Reading the interface between a nanobody and acyl carrier protein

The target is an acyl carrier protein from the Terrabacteria group: MLERLQAVIADKLSVEVSEVTPEATFREDLGADSLDLFEVVMGIEEEFGISIENEDLEKIQTVGDALAYITDKQ

The starting binder is a nanobody: DVQLVESGGGLVQPGGSLRLSCAASGFPFSRSVAGWFRQAPGKEREFIGAISASGTITYYEVSEKGRFTISRDNSKNTLYLQMNSLRPEDTAVYYCAAKARLPGEPEPTYWGQGTLVTVSS

The predicted pose of the binder on its target:
Amino acid sequence: MLERLQAVIADKLSVEVSEVTPEATFREDLGADSLDLFEVVMGIEEEFGISIENEDLEKIQTVGDALAYITDKQ
Amino acid sequence: DVQLVESGGGLVQPGGSLRLSCAASGFPFSRSVAGWFRQAPGKEREFIGAISASGTITYYEVSEKGRFTISRDNSKNTLYLQMNSLRPEDTAVYYCAAKARLPGEPEPTYWGQGTLVTVSS
Repeated sequence: MLERLQAVIADKLSVEVSEVTPEATFREDLGADSLDLFEVVMGIEEEFGISIENEDLEKIQTVGDALAYITDKQ
Repeated sequence: DVQLVESGGGLVQPGGSLRLSCAASGFPFSRSVAGWFRQAPGKEREFIGAISASGTITYYEVSEKGRFTISRDNSKNTLYLQMNSLRPEDTAVYYCAAKARLPGEPEPTYWGQGTLVTVSS
């Protein structure tokens, strides 16, 4: 699950997979703006077959937060 | 070359409505997510919302919920922002943005030049 998540994030943010650590923040460490995050969210929804609510985006700051969210939704 | 060109800005009275357009060229717009941002004088650029490539999914910043609607017409390569119930606080330069999906390249965010919206009585 983590490896699939890292691949989606690396693809959508155009960063190396090695930079996509569980501790990495989307905005500060990976350089994502709000449109980048929307695209990552859509990539995650497609890859894992889940829906991410807009208000839940505020809670997802790191790659690890995203993994926990996906795990909870499956 | 990738281009995003906003239009439709201007002076509008409080309570009024305005529709902004963003004409896209130089990339496969129909395969790209897109969105709107704004920047008021003396403030940082603010995210308004975004729309999926197909136009079936939209996200809005919570504070703008219900007054602004993002749509797109992929046959015209155009992104729209419908603004209703405008307030003086909505005065800003409005920017469209899109992720340009070009084969074999990083997917950077491209920005338009901006269109000014002034809401004043």

The site is mostly helical. Target residues L35, F38, M42 and L57 offer a hydrophobic surface, accompanied by acidic D11, D33, D36, E39 and E45 and basic K12. Both chains are numbered sequentially, without an antibody numbering scheme. Every structure and outcome here comes from computation rather than measurement. Each candidate is made from, and compared with, the best design so far, called the parent.

What happens with S to R at position 52 and Y to N at position 59? In CDR2, S52 touches target M42, while Y59 rests against target F38, N54 and L57. The calculation disfavors the pair and yields no reliable pose. Losing the aromatic ring may matter, but neither mutation is isolated.

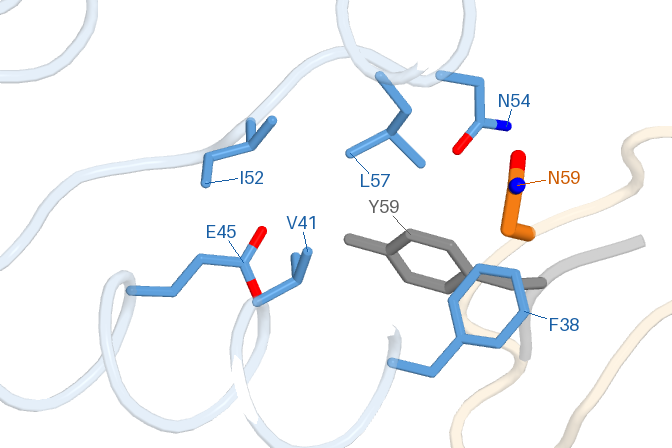
Y to N at position 59 near target F38, N54 and L57, with the old side chain gray, the new orange and target residues blue. Here and below, any dashes link polar atoms that lie close in one sampled model; the text counts only contacts that most of the models share.

How about S to L at position 52, I to F at 57, K to H at 99 and R to Y at 101? S52 and I57 touch target M42 and F38, respectively; in CDR3, K99 and R101 form salt bridges with target D36 and E39. This candidate underperforms in silico, and its placement is uncertain. Giving up two positive charges plausibly hurts on an acidic surface.

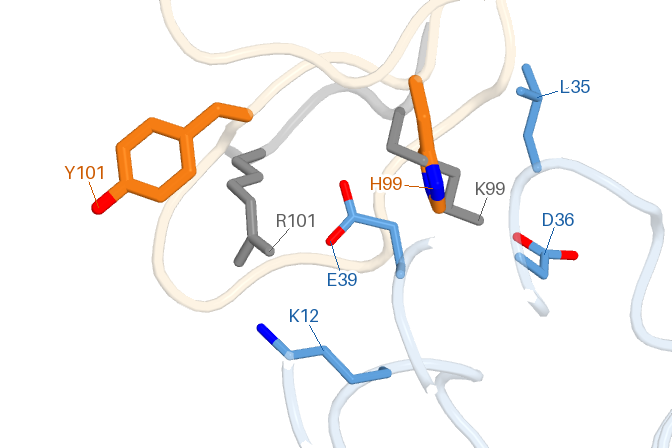
K to H at position 99 and R to Y at 101, near target D36 and E39.

What do V to R at position 33 and G to W at 35 do in CDR1? V33 lies against target F38 and E39, and G35 grazes target L35. Predicted affinity falls. No dependable pose emerges, though the larger side chains may crowd the target.

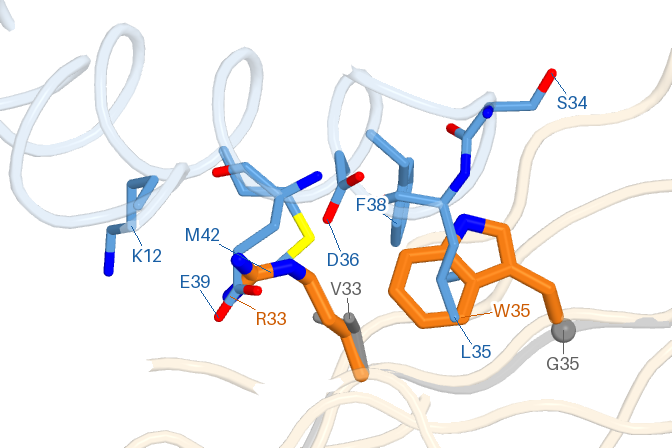
V to R at position 33 and G to W at 35, overlaid on the parent's pose near target L35 and F38.

And A to R at position 34, where the binder's alanine only brushes target L35? The mutation is computed to be unfavorable, with its contacts unresolved. This position usually points into a nanobody's core, where a charge would be awkward.

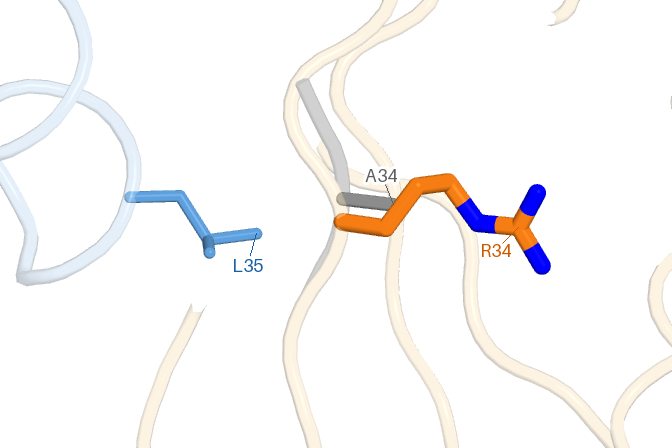
A to R at position 34, near target L35.

Does A to Y at position 34, replacing the same marginal contact, fare differently? It also underperforms in silico, without a trustworthy pose. Since charged and aromatic replacements both lose, size may be the shared problem.

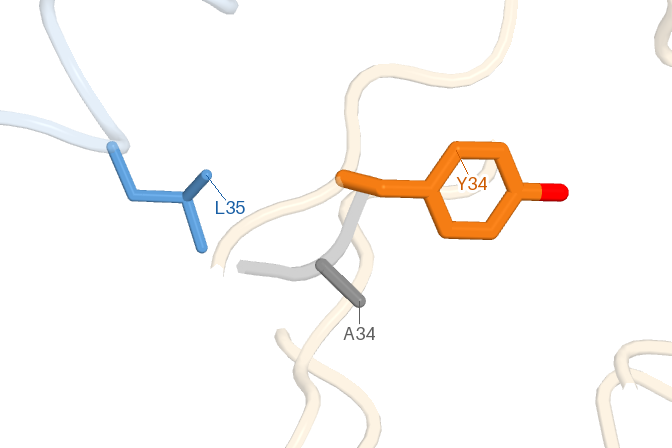
A to Y at position 34, near target L35.

What follows from I to T at position 57, where isoleucine leans on target F38? Predicted affinity is essentially unchanged, and the parent stays. Threonine touches target F38 and M42, suggesting that a large hydrophobic side chain is unnecessary here.

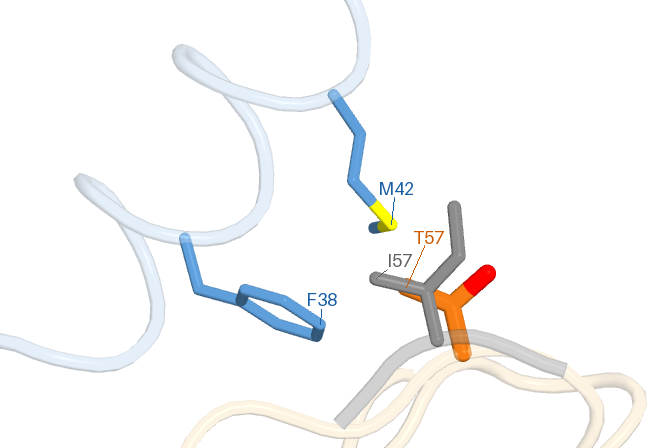
I to T at position 57, near target F38 and M42.

What about V to Y at position 33, A to Y at 34, Y to T at 59 and E to S at 107? V33 and Y59 contact target F38, A34 skims target L35, and E107 in CDR3 sits near the like-charged target E39. The modelled interface deteriorates, leaving no clear pose. Tyrosine at 34 is already unfavorable alone and may contribute.

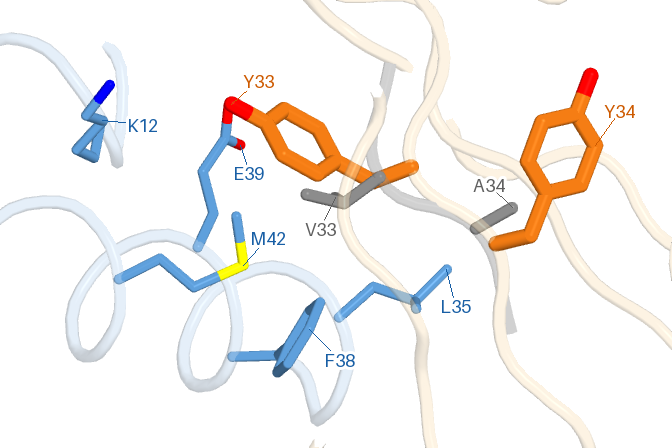
V to Y at position 33 and A to Y at 34, near target L35, F38 and E39.

How does the binder take I to M at position 51, S to R at 52, K to E at 99 and P to V at 106? I51 and P106 graze target F38 and S14, respectively; S52 touches target M42, and K99 pairs with target D36. The calculation disfavors this candidate and cannot place it reliably. Reversing the charge at 99 could turn attraction into repulsion.

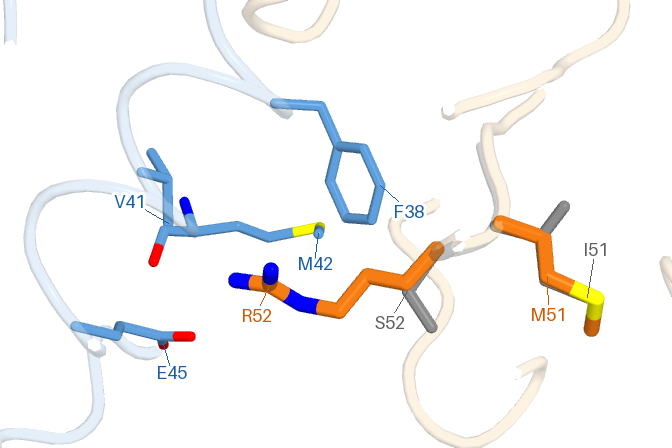
S to R at position 52 and I to M at 51, overlaid on the parent's pose near target F38 and M42.

What comes of I to E at position 57 with E to N at 107? I57 contacts target F38, and E107 neighbors target E39. Predicted affinity rises, and both mutations enter the parent. E57 rests on target M42, although close to the negative target E45, while N107 lightly touches target K12, S14, D36 and E39. Relief of repulsion at 107 is a plausible explanation, but the pair shares the credit.

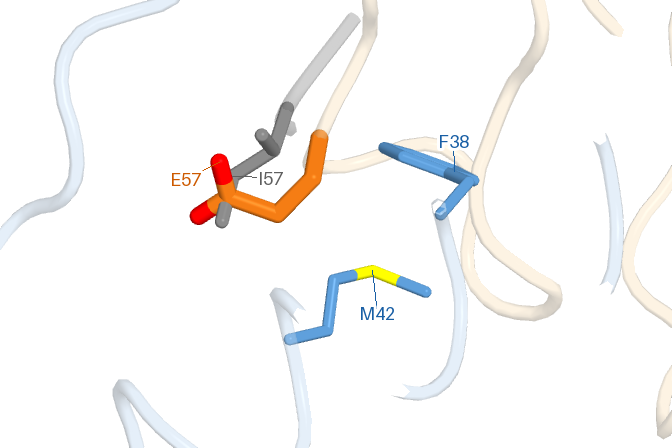
I to E at position 57, near target F38 and M42.

How does this parent respond to A to Y at position 50, T to V at 58, A to Y at 97 and T to K at 109? A50 sits against target F38, which T58 only brushes; A97 grazes target L35, and T109 hydrogen-bonds to target D33. The modelled interface deteriorates sharply, and the pose becomes uncertain. Two added rings may overfill the space around the target's hydrophobic patch.

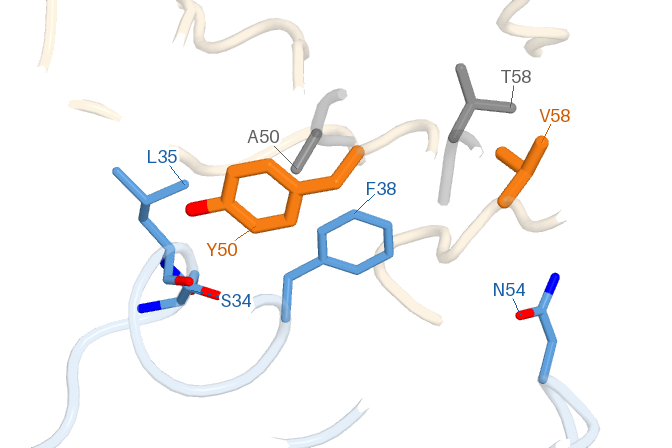
A to Y at position 50 and T to V at 58, near target F38 and N54.

What if A to Y at position 50 comes instead with S to D at 52? The old residues touch target F38 and M42, respectively. Predicted affinity falls steeply, with no credible pose. Bulk at 50 or another acid near an acidic target could be responsible.

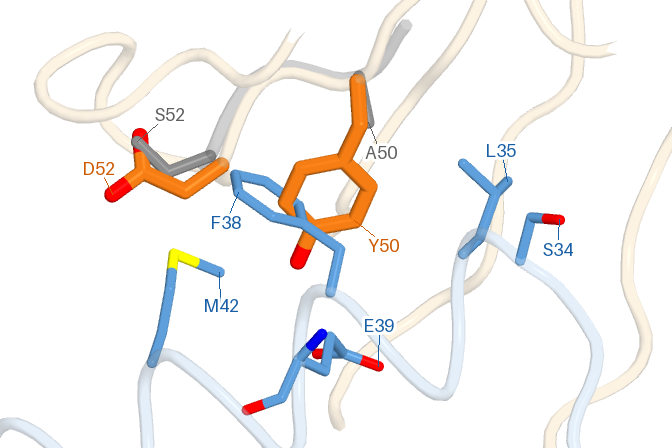
A to Y at position 50 and S to D at 52, overlaid on the parent's pose near target F38 and M42.

What about P to T at position 28, S to G at 30, S to D at 54 and T to K at 109? Only T109, in CDR3, has a steady contact, its hydrogen bond to target D33. The calculation favors this candidate, and all four mutations carry forward. K109 forms salt bridges with target D33 and D36. Binder K99 trades a bridge to target D33 for one to E39, and R101 gains one to target D11, while binder F37 and S52 lose contact with target S34 and M42. Better charge pairing probably helps, although K109 is not tested alone.

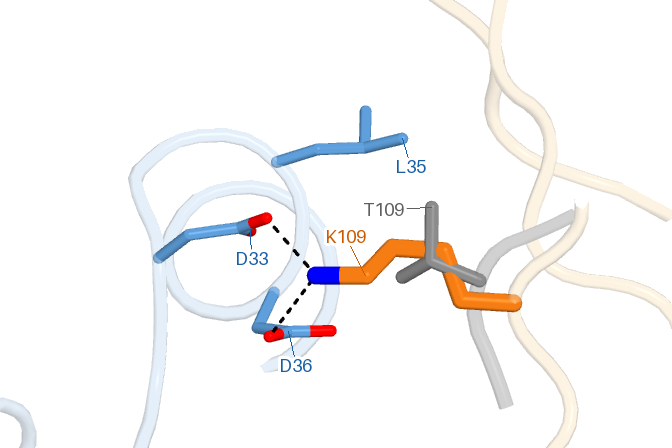
T to K at position 109 near target D33 and D36, with the old binder overlaid on the new pose.

Where do V to W at position 33, I to L at 51, Y to L at 59 and R to M at 101 lead? V33, Y59 and, faintly, I51 touch target F38; R101 bridges to target D11. The candidate badly underperforms in silico. Its pose is unresolved, but reshaping the contacts around target F38 while removing a charge may be too disruptive.

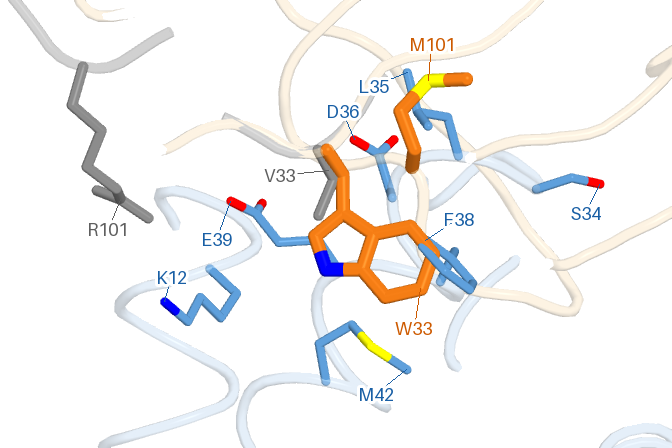
V to W at position 33 and R to M at 101, overlaid on the parent's pose near target K12, F38 and E39.

What is the effect of V to A at position 33, A to P at 50, I to L at 51 and N to D at 107? The first three border target F38, and N107 skims target S14. The combination is computed to be strongly unfavorable and has no settled pose. Proline may distort the strand, and aspartate returns an acid to 107.

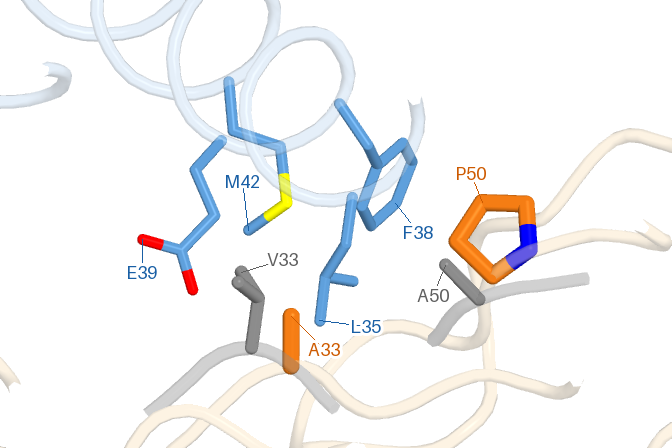
V to A at position 33 and A to P at 50, near target F38 and E39.

How does G to W at position 35 behave alone, given glycine's faint contact with target L35? Predicted affinity drops sharply. The new contacts cannot be assigned, but there is probably too little room for tryptophan.

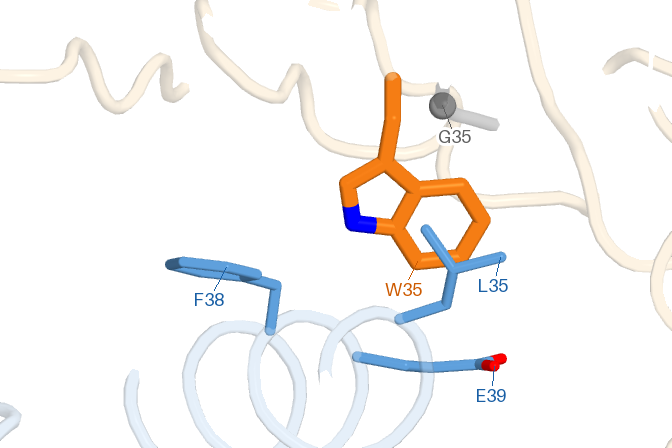
G to W at position 35, near target L35, F38 and E39.

What about A to L at position 50, I to Q at 51, S to T at 52 and Y to F at 59? In this parent all four touch target F38, I51 only slightly. The calculation strongly disfavors the set and gives no firm pose. Leucine may crowd the interface, or glutamine may unsettle the binder's core.

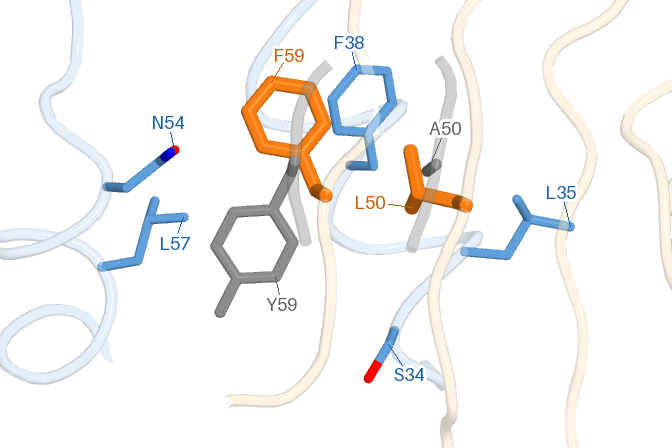
Y to F at position 59 and A to L at 50, near target F38, N54 and L57.

What does P to R at position 108 do, where the CDR3 proline has no lasting target contact? The modelled interface improves greatly, making this the parent. R108 has no lasting contact either, though binder F47 now meets target L35. The contacts do not explain so large a gain; altered loop flexibility or longer-range attraction to the acidic target might.

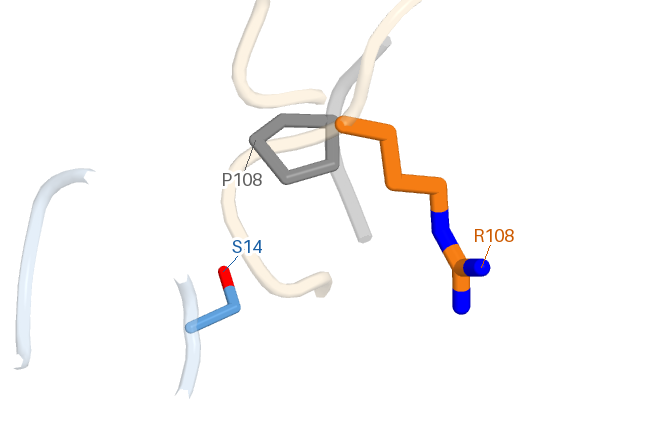
P to R at position 108, near target S14.

And A to Y at position 50 by itself, replacing the alanine against target F38? It underperforms in silico by a wide margin. Y50 still touches target F38, as binder F47 now does, but binder V33, F47 and E57 lose their respective contacts with target F38, L35 and M42. The ring seems to fit only at its neighbors' expense.

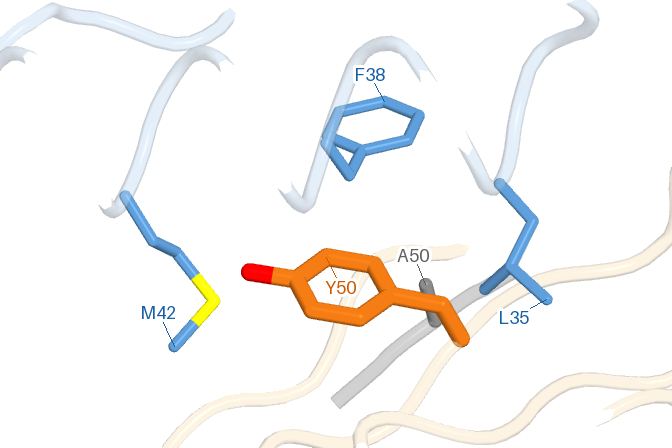
A to Y at position 50, near target L35, F38 and M42.

The best design overall carries T28, G30, D54, E57, N107, R108 and K109. Its interface is confidently predicted, and the calculation strongly favors it over the start: DVQLVESGGGLVQPGGSLRLSCAASGFTFGRSVAGWFRQAPGKEREFIGAISADGTETYYEVSEKGRFTISRDNSKNTLYLQMNSLRPEDTAVYYCAAKARLPGEPNRKYWGQGTLVTVSS

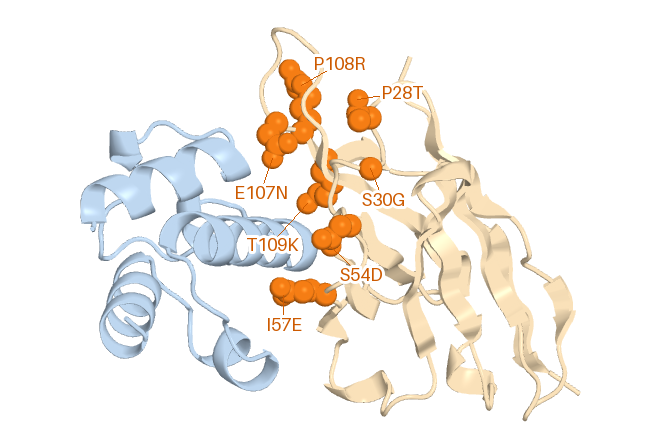
The final complex, with the target pale blue, the binder pale orange and side chains that differ from the start as orange spheres.

The predictions favor a binder that surrounds target F38 with compact V33 and A50 and aromatic Y59, while framework F37 and F47 cover target L35. Binder position 57 is more permissive and accepts polar side chains. They also favor a positive CDR3: K99 pairs with target D36 and E39, R101 with target D11, and K109 with target D33 and D36. Neutral N107 hydrogen-bonds to target K12, S14 and E39, and R108 helps without a steady contact. The changes to avoid are bulky residues at binder positions 34, 35 and 50. With less certainty, because these mutations come only in combinations, the predictions also argue against replacing V33, S52 or Y59, or removing the positive charges at 99 and 101.